# Reading an Antibody Interface on a Bacterial S1 Domain

The target is an S1 RNA-binding domain-containing protein from Bacillota. The binder is an antibody Fv, a heavy-chain and a light-chain variable domain. Residues are numbered sequentially along each chain shown.

Target sequence: MSIEVGNKLKGKVTGIKKFGAFVELPEGKSGLVHISEVADNYVEKVEDHLSVGDEVEVKVLSIADDGKISLSIKKAKDRPR

Starting design: VH: EVQLVESGGGLVQPGGSLRLSCAASGFIFDKTGMSWVRQAPGKGLEWVSVIPDESKIYYADSVKGRFTISRHNSKNTLYLQMNSLRAEDTAVYYCARLEGPEIVWGQGTTVTVSS VL: DIVMTQSPSFLSASVGDRVTITCRASQGDDDIDVAWYQQKPGKAPKLLIYAVSYHKSGVPSRFSGSGSGTEFTLTISSLQPEDFATYYCQQGFGYGSHTFGQGTKLEIK

This is the structural model for those sequences.
Amino acid sequence: MSIEVGNKLKGKVTGIKKFGAFVELPEGKSGLVHISEVADNYVEKVEDHLSVGDEVEVKVLSIADDGKISLSIKKAKDRPR
Amino acid sequence: EVQLVESGGGLVQPGGSLRLSCAASGFIFDKTGMSWVRQAPGKGLEWVSVIPDESKIYYADSVKGRFTISRHNSKNTLYLQMNSLRAEDTAVYYCARLEGPEIVWGQGTTVTVSS
Amino acid sequence: DIVMTQSPSFLSASVGDRVTITCRASQGDDDIDVAWYQQKPGKAPKLLIYAVSYHKSGVPSRFSGSGSGTEFTLTISSLQPEDFATYYCQQGFGYGSHTFGQGTKLEIK
């Protein structure tokens, strides 16, 4: 699956921050899953739901001109923790 | 299409009470965090309360103890019970949906607290 | 609550100008979540930028966000007629308090 807006991809969590998780995508690209995009229900702390090394399915929300990629776990499909 | 329609605003005396309602449609309400935000005349935006889900409720310091946010999921309705109203509570009150990183807003209902 | 202070409160500029709006947080750390909203008269605010520098889908590339610590900026690289509005910074997604700056009104010169 190519990295295009609306596509669903598998990626690997590479970093955890208070505001979200960074996810490695194919072709050496990286994107951000904002804390609001981690799960359907309220997420208080990203690290309660995700760990570095996790494989996740993400939906590409946008690709900015500067190459920043916005991702969603919740919009890729409801996925229990 | 998402719609948020606020109601229940009006003129009320200081010390009085008012209950705001927000009818929501176009999304899965019971899985969505909701919020109230207000804007006093000539002023900027001020968050009032957030209910991300039924177990977590947050209030701004300026309203804590006087205002209560609640929701009725089967009716797709958000509420704000406002007690012990003060002149400084005068504002347009917006119902807001938390959609991803964005706050999505209704059209607002006006509350005026005056003698 | 973290106080967000915007500067300037008022800005007059011409179409084609580059403008910068600054927002300072009263407290900050490496992970402060800053968003920028645009509000036109009689309309609800619209999200432009979140997580300091990430664009909301469909936002023109002339808008950019940057910053760290306690200082954050929104830059519009070449003003268009539709960009004259009031701009707000916001902090605190998902952790209770959600504070806005007081706003910056951007008017045509």

No one measured binding here: the structures and the effects of every edit are calculated by a structure prediction model.

## The starting interface

In the starting model, the heavy chain covered one side of the site. Pro52 and Lys56 in its CDR2 packed on target Tyr42, and Lys56 also paired with target Glu44. In CDR3, Glu99 formed a salt bridge with target Lys75, the Gly100 backbone hydrogen-bonded to target Ser36, and Pro101 packed on target His34.

The light chain covered the rest. Its CDR1 aspartates, 29, 31 and 33, faced target Lys18, Lys17 and Lys18, and Phe19 and His34 respectively. Tyr50 reached target His34 and Ser70, Tyr54 packed on target Leu32 and Lys68, and Phe93 lay on target His34, Ile35 and Ser36.

Each mutant below is compared with the running best, and its edits are kept only if it replaces that design.

## Lys75, Lys18 and the light-chain CDR2

The first mutant combined heavy-chain glutamate 99 to leucine with three light-chain edits: aspartate 31 to asparagine, serine 53 to threonine and tyrosine 54 to isoleucine. Predicted affinity fell sharply, so the starting design stayed the running best. Glu99 had paired with target Lys75, Asp31 had touched Lys17 and Lys18, and Tyr54 had covered Leu32 and Lys68, while Ser53 only grazed Lys68. The new pose was too uncertain to read. Losing two negative charges near lysines may have hurt, but the edits cannot be separated.

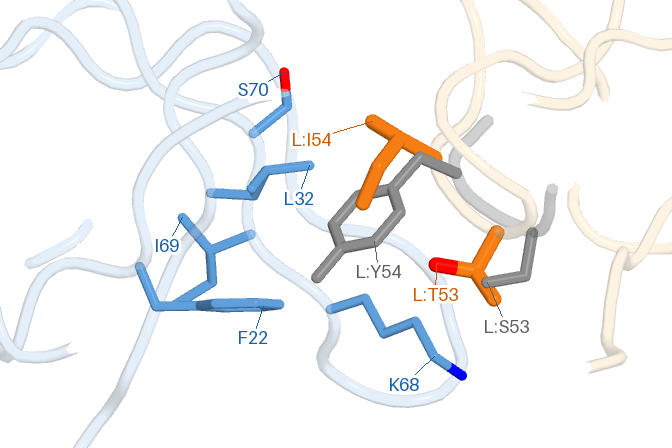
Light-chain tyrosine 54 to isoleucine and serine 53 to threonine near target Leu32 and Lys68, with old side chains gray, new ones orange and target residues blue. Each close-up shows one of several predicted models, with close polar atoms joined by dashes; some don't hold up in repeat predictions, and the text doesn't count them.

The next mutant had a single edit, light-chain tyrosine 54 to valine. It was predicted to be very harmful, and the running best did not change. Tyr54 had packed on target Leu32 and Lys68; the model offered no reliable placement for valine. A likely reason is that valine is smaller and lacks the aromatic ring.

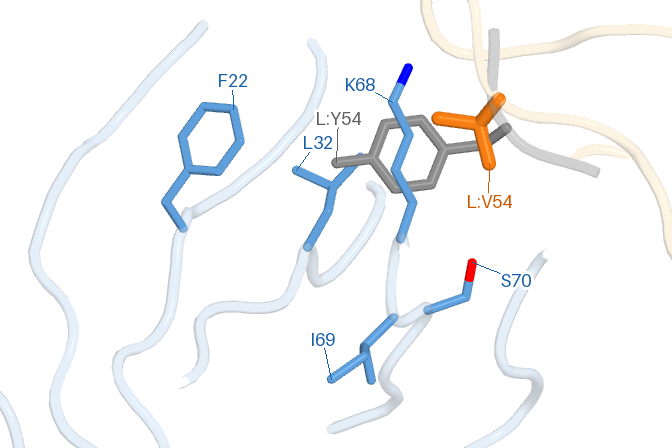
Light-chain tyrosine 54 to valine, shown with target Leu32 and Lys68.

## The third CDRs

Next came heavy-chain glutamate 54 to aspartate, in CDR2, with light-chain tyrosine 95 to glutamine, in CDR3. This mutant outperformed the starting design in silico and became the running best, carrying both edits forward. Residue 54 had no steady target contact before or after. Tyr95 had hydrogen-bonded to the backbone of target Lys18, whereas Gln95 only brushed Lys18 and Tyr42. Light-chain Ser61 also lost its hydrogen bond to target Asp65, so the contacts do not explain the gain.

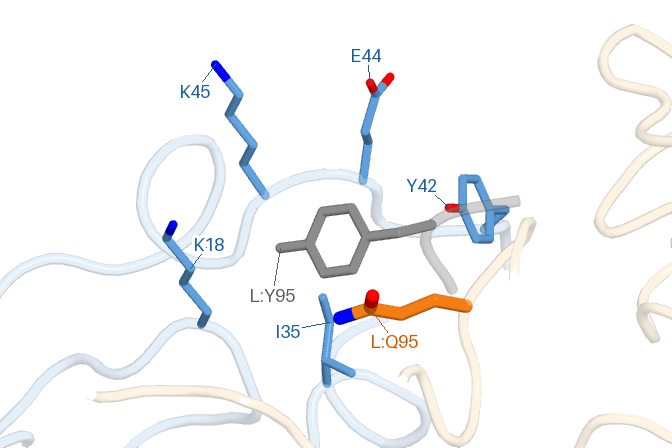
Light-chain tyrosine 95 to glutamine near target Lys18 and Tyr42.

Four edits followed: heavy-chain isoleucine 28 to threonine, glutamate 99 to lysine and proline 101 to serine, plus light-chain histidine 55 to leucine. The mutant was expected to be a much weaker binder, and none of them was kept. Glu99 had been pairing with target Lys74 and Lys75, though it also sat near Glu37. Pro101 made light contact with His34, Ser36 and Glu37, His55 packed on Ala64, and Ile28 had no lasting contact. The mutant's own contacts could not be trusted. Lysine at 99 would put positive charge opposite positive charge, a plausible but unisolated cause.

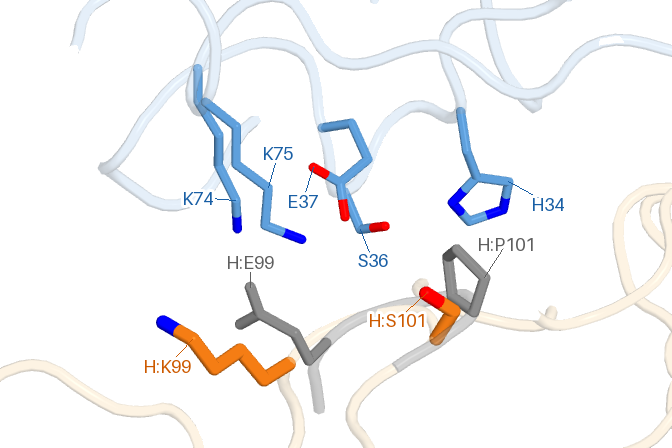
Heavy-chain glutamate 99 to lysine and proline 101 to serine beside target Glu37, Lys74 and Lys75.

## From Tyr42 to Ala64

Another four-edit mutant joined heavy-chain lysine 31 to aspartate and tyrosine 58 to phenylalanine with light-chain valine 52 to isoleucine and histidine 55 to leucine. Predicted affinity rose, and all four edits entered the running best. Phe58 now packed on target Tyr42, which Tyr58 had only grazed, and Ile52 packed on target Phe19, where Val52 had made no steady contact. Residue 31 stayed peripheral, near Asp40 and Lys74. Leu55 lost the packing on Ala64, and heavy-chain Lys56 lost its salt bridge with Glu44, while heavy-chain Asp53 gained a hydrogen bond to the Tyr42 backbone. Added nonpolar contact may have helped, though no single edit can take the credit.

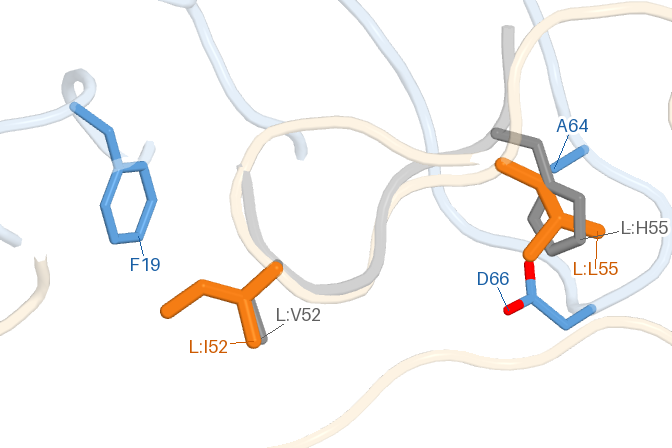
Light-chain histidine 55 to leucine and valine 52 to isoleucine near target Phe19 and Ala64.

Two light-chain CDR3 edits came next, glycine 94 to methionine and glycine 96 to alanine. Together they were predicted to be helpful, and both were carried forward. Gly94 had no steady target contact, while Met94 packed on target Ser36. Residue 96 gave up a faint contact with Tyr42. The larger side chain at 94 probably filled space glycine left open, but the pair was not tested apart.

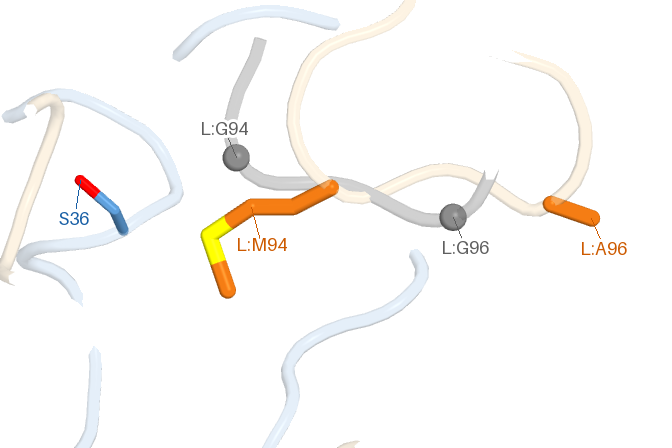
Light-chain glycine 94 to methionine and glycine 96 to alanine, with target Ser36.

## Around Tyr42 and His34

The following mutant had heavy-chain isoleucine 28 to alanine and lysine 56 to arginine, and light-chain aspartate 31 to histidine and tyrosine 50 to leucine. It underperformed the running best by a wide margin and was dropped. Before the edits, Ile28 packed on target Arg81, Lys56 on Tyr42 and Asp31 on Lys17, while Tyr50 packed on His34 and hydrogen-bonded to Ser70. No dependable pose showed what replaced them. Leucine cannot make a side-chain hydrogen bond like tyrosine's, which is one possible cost among four edits.

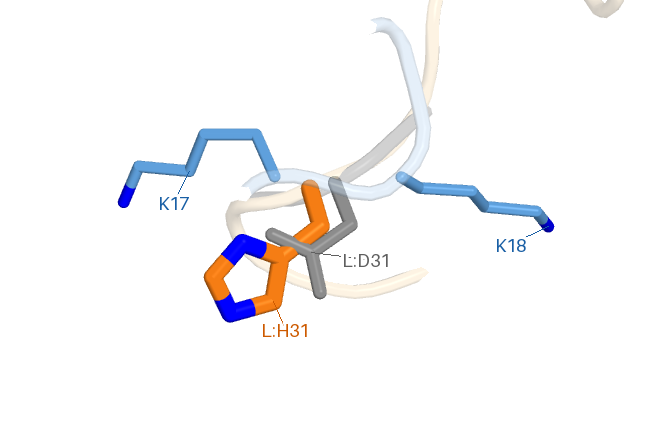
Light-chain aspartate 31 to histidine, facing target Lys17 and Lys18.

Then heavy-chain proline 52 to glycine was combined with light-chain tyrosine 54 to aspartate, phenylalanine 93 to glycine and glutamine 95 to proline. The predicted effect was strongly harmful, leaving the running best in place. Pro52 had packed on target Tyr42, Tyr54 on Leu32 and Lys68, and Phe93 on His34 and Ser36; Gln95 made only light contacts. The new arrangement was unclear. Three packing side chains were shrunk or made polar at once, which may account for the drop.

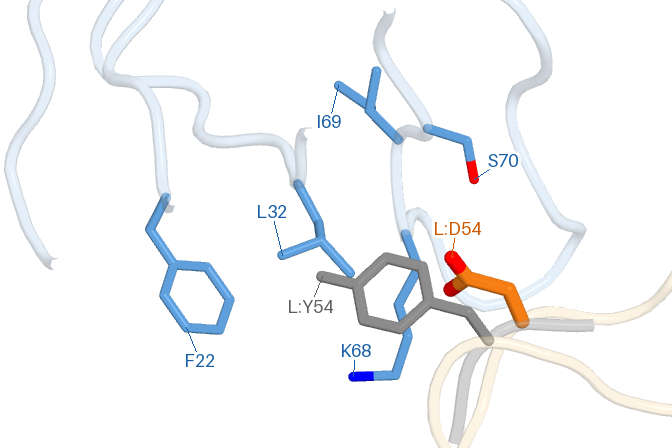
Light-chain tyrosine 54 to aspartate, laid onto the earlier design's pose beside target Leu32 and Lys68.

Heavy-chain phenylalanine 58 to leucine was then paired with light-chain tyrosine 50 to proline. This mutant was expected to be a far weaker binder, and neither edit was retained. Phe58 was by now only skimming target Tyr42, but Tyr50 both packed on His34 and hydrogen-bonded to Ser70. The mutant's pose was not dependable. Proline lacks both the ring and the hydroxyl of tyrosine, so residue 50 is the likelier culprit, though this is unproven.

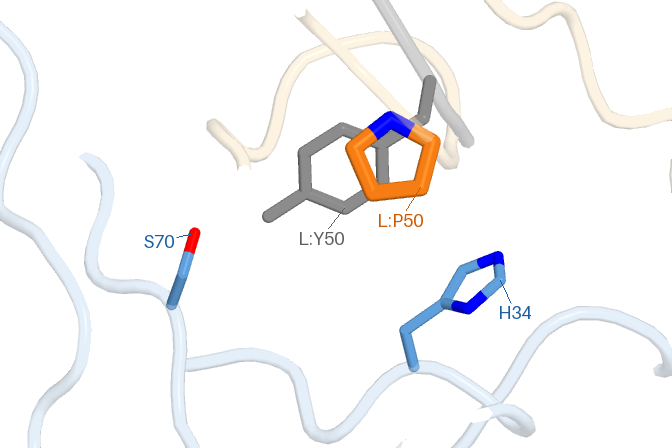
Light-chain tyrosine 50 to proline near target His34 and Ser70.

## The light chain across Phe19, His34 and Leu32

The next two light-chain edits were aspartate 33 to alanine and tyrosine 54 to tryptophan. Predicted affinity dropped steeply, and the running best stood. Trp54 actually gained contacts, packing on target Phe22, Leu32 and Lys68 and hydrogen-bonding to the Ile69 backbone. Ala33 still packed on Phe19 but lost Asp33's hydrogen bond to His34, and Tyr50 no longer packed on His34. That lost polar contact may matter more than the added packing, but the edits were not separated.

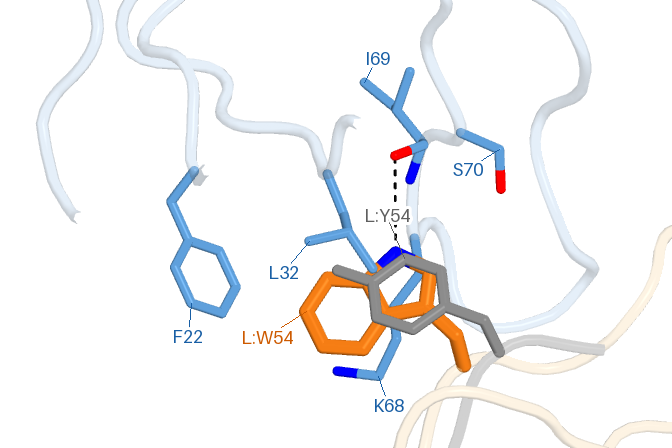
Light-chain tyrosine 54 to tryptophan among target Phe22, Leu32, Lys68 and Ile69.

Light-chain tyrosine 50 to tryptophan was then tried with phenylalanine 93 to aspartate. The pair was predicted to be severely harmful and was set aside. Trp50 packed on target Leu32, His34 and Ser70, but Tyr50's hydrogen bond to Ser70 was gone. Asp93 merely grazed Ile35 and Tyr42, where Phe93 had packed on His34 and Ser36. Several contacts appeared elsewhere, including Met94 on His34. Replacing an aromatic packing residue with a charged one probably contributed.

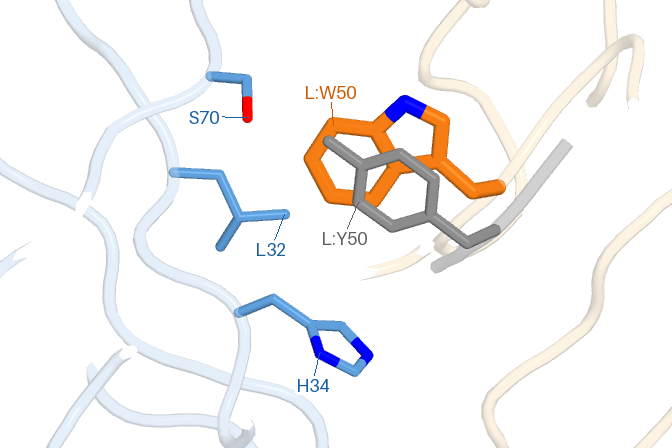
Light-chain tyrosine 50 to tryptophan beside target Leu32, His34 and Ser70.

## Heavy-chain CDR3 beside the light-chain CDRs

A four-edit mutant changed heavy-chain aspartate 54 to glutamate, glutamate 99 to aspartate and proline 101 to aspartate, along with light-chain tyrosine 54 to asparagine. In silico it fell far short of the running best, which was unchanged. Asp99 kept the salt bridge with target Lys75 but sat close to Glu37. Asp101 lost the packing on His34, and Asn54 barely reached Leu32, Lys68 and Ser70. Heavy-chain residue 54 again had no steady contact. Extra negative charge near Glu37 and weaker packing at light-chain 54 are both plausible causes.

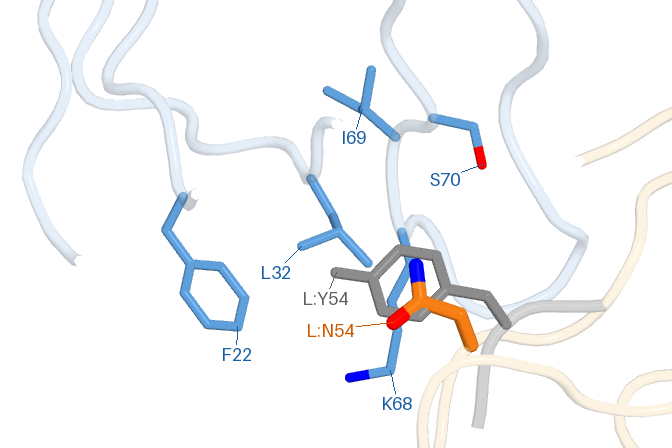
Light-chain tyrosine 54 to asparagine near target Leu32, Lys68 and Ser70.

Heavy-chain lysine 56 to tyrosine was next, with light-chain aspartate 33 to methionine, serine 53 to tryptophan and tyrosine 54 to aspartate. The mutant was predicted to bind much more weakly, so all four were discarded. Lys56 had packed on target Tyr42, Asp33 had packed on Phe19 and hydrogen-bonded to His34, Tyr54 had covered Leu32 and Lys68, and Ser53 had touched Lys68 lightly. The replacement contacts remained unresolved. Methionine cannot replace aspartate's charge, but its share of the loss is unknown.

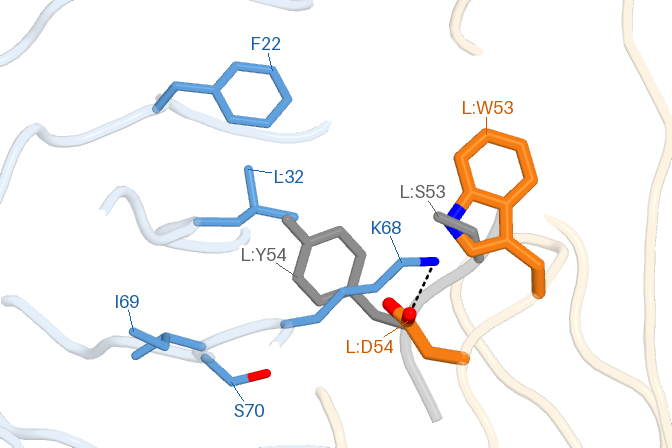
Light-chain tyrosine 54 to aspartate and serine 53 to tryptophan near target Leu32 and Lys68.

Next, heavy-chain proline 101 to histidine accompanied light-chain aspartate 33 to phenylalanine. Predicted affinity fell by a large amount, and the running best held. His101 gained a hydrogen bond to target Ser70 but gave up packing on His34 and Glu37. Phe33 kept its packing on Phe19 without the hydrogen bond to His34. Light-chain Tyr50 and Phe93 also left His34, although Phe93 picked up Lys18 and Phe19. The weakened grip on His34 is a reasonable, unisolated explanation.

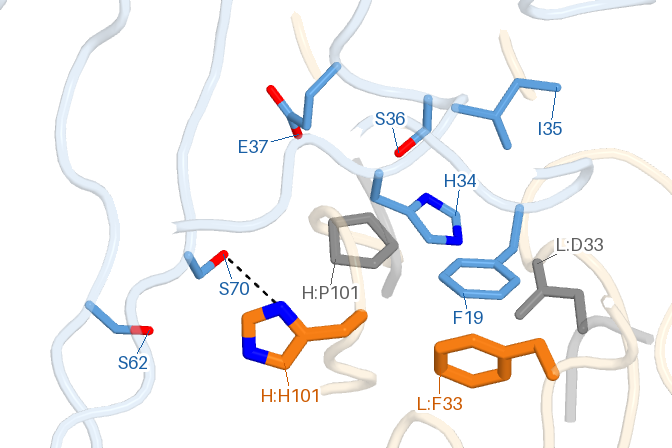
Light-chain aspartate 33 to phenylalanine and heavy-chain proline 101 to histidine around target Phe19, His34 and Ser70.

## Lys17, Glu37 and the target's tail

Light-chain aspartate 31 to tryptophan was tested alone. It was predicted to be strongly harmful and was not kept. Asp31 had packed on target Lys17; no firm pose emerged for Trp31. Tryptophan is bulky and carries no negative charge to suit the neighboring lysines, which probably explains the loss.

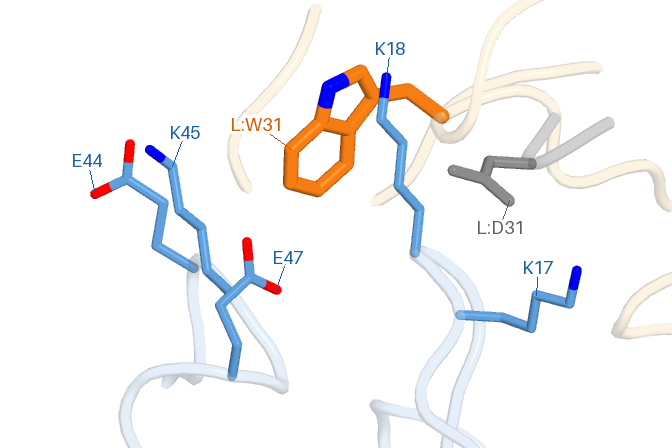
Light-chain aspartate 31 to tryptophan, laid onto the earlier design's pose near target Lys17 and Lys18.

Heavy-chain proline 101 to aspartate then appeared as a lone edit. It was expected to be a weaker binder, by a plain rather than a large margin, and the running best stayed. Pro101 had packed on target His34 and Glu37. Asp101 made a backbone hydrogen bond to Glu37 but placed like charges close together, a likely cost. New contacts elsewhere, including a Glu99 salt bridge with Lys74, did not offset it.

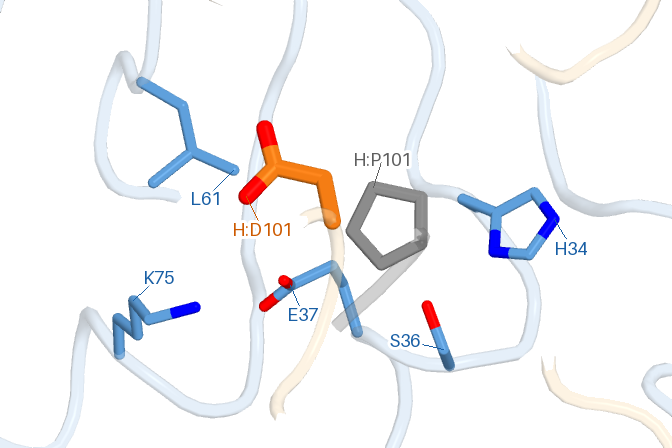
Heavy-chain proline 101 to aspartate beside target His34 and Glu37.

The same position was changed again, heavy-chain proline 101 to threonine, with no other edit. Predicted affinity rose, and threonine joined the running best. Thr101 kept the packing on target His34 and Glu37, added backbone hydrogen bonds to Ser36 and Glu37, and made a side-chain hydrogen bond to Glu37. Heavy-chain Arg97 gained the Arg81 backbone, and Glu99 gained Lys74. A small, uncharged polar side chain seems to suit this spot, engaging Glu37 without repelling it.

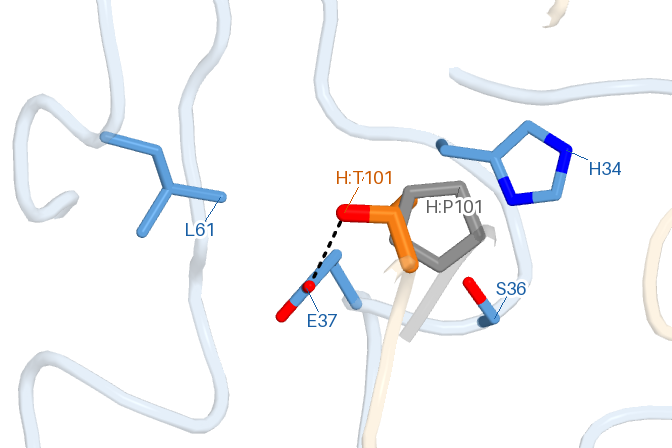
Heavy-chain proline 101 to threonine near target His34, Ser36 and Glu37.

One more mutant combined heavy-chain isoleucine 28 to phenylalanine and lysine 56 to phenylalanine with light-chain aspartate 33 to leucine and leucine 55 to lysine. It was predicted to be far worse than the running best, and its edits were rejected. Ile28 had packed on target Pro80 and Arg81, Lys56 on Tyr42, and Asp33 on Phe19 with a hydrogen bond to His34; Leu55 had no steady contact. No trustworthy pose was available. Leucine cannot supply aspartate's hydrogen bond, one possible factor among four.

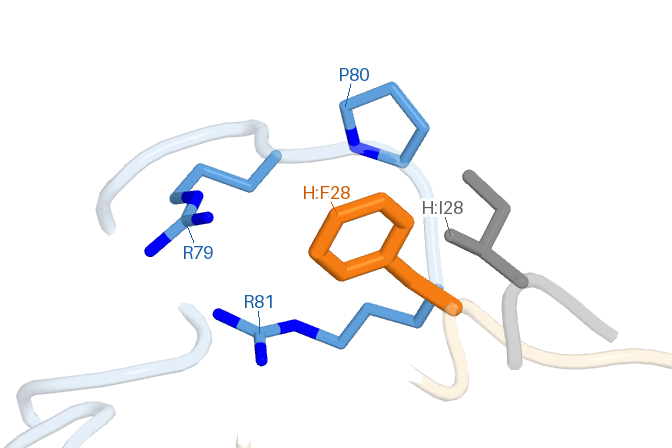
Heavy-chain isoleucine 28 to phenylalanine, laid onto the earlier design's pose near target Pro80 and Arg81.

That left the threonine 101 mutant as the overall best, predicted to be a far stronger binder than the starting design.

Final design: VH: EVQLVESGGGLVQPGGSLRLSCAASGFIFDDTGMSWVRQAPGKGLEWVSVIPDDSKIFYADSVKGRFTISRHNSKNTLYLQMNSLRAEDTAVYYCARLEGTEIVWGQGTTVTVSS VL: DIVMTQSPSFLSASVGDRVTITCRASQGDDDIDVAWYQQKPGKAPKLLIYAISYLKSGVPSRFSGSGSGTEFTLTISSLQPEDFATYYCQQGFMQASHTFGQGTKLEIK

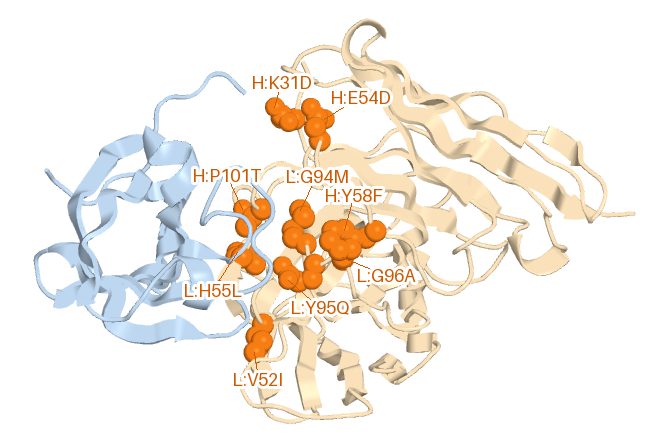
The whole final complex, with the target pale blue, the binder pale orange and the side chains that differ from the start as orange spheres.

## What this target wants from a binder

The predictions favor negative charge facing the target's lysines. Heavy-chain Glu99 pairs with Lys74 and Lys75, and leucine, lysine and aspartate there all appeared in much weaker mutants, though always with other edits. Light-chain Asp31 suits Lys17 and Lys18; tryptophan failed there alone, while asparagine and histidine failed in company. Asp29 pairs with Lys18 but was never varied.

Around His34, the predictions favor light-chain Asp33 for its hydrogen bond, Tyr50 for packing plus a hydrogen bond to Ser70, and Phe93 for aromatic packing. Every replacement tried at these three positions came in a much weaker mutant, but none was tested alone.

Light-chain Tyr54 is best left as tyrosine over Leu32 and Lys68. Valine alone was badly unfavorable, and isoleucine, aspartate, asparagine and tryptophan fared no better in combinations. The tryptophan result warns that more contacts need not mean stronger predicted binding.

At heavy-chain 101, beside Glu37, single edits favor threonine over proline and proline over aspartate, so added negative charge is best avoided. On Tyr42, heavy-chain Pro52, Lys56 and Phe58 supply the packing, with support that is only suggestive. Methionine at light-chain 94 looks useful against His34 and Ser36, although it arrived together with alanine 96.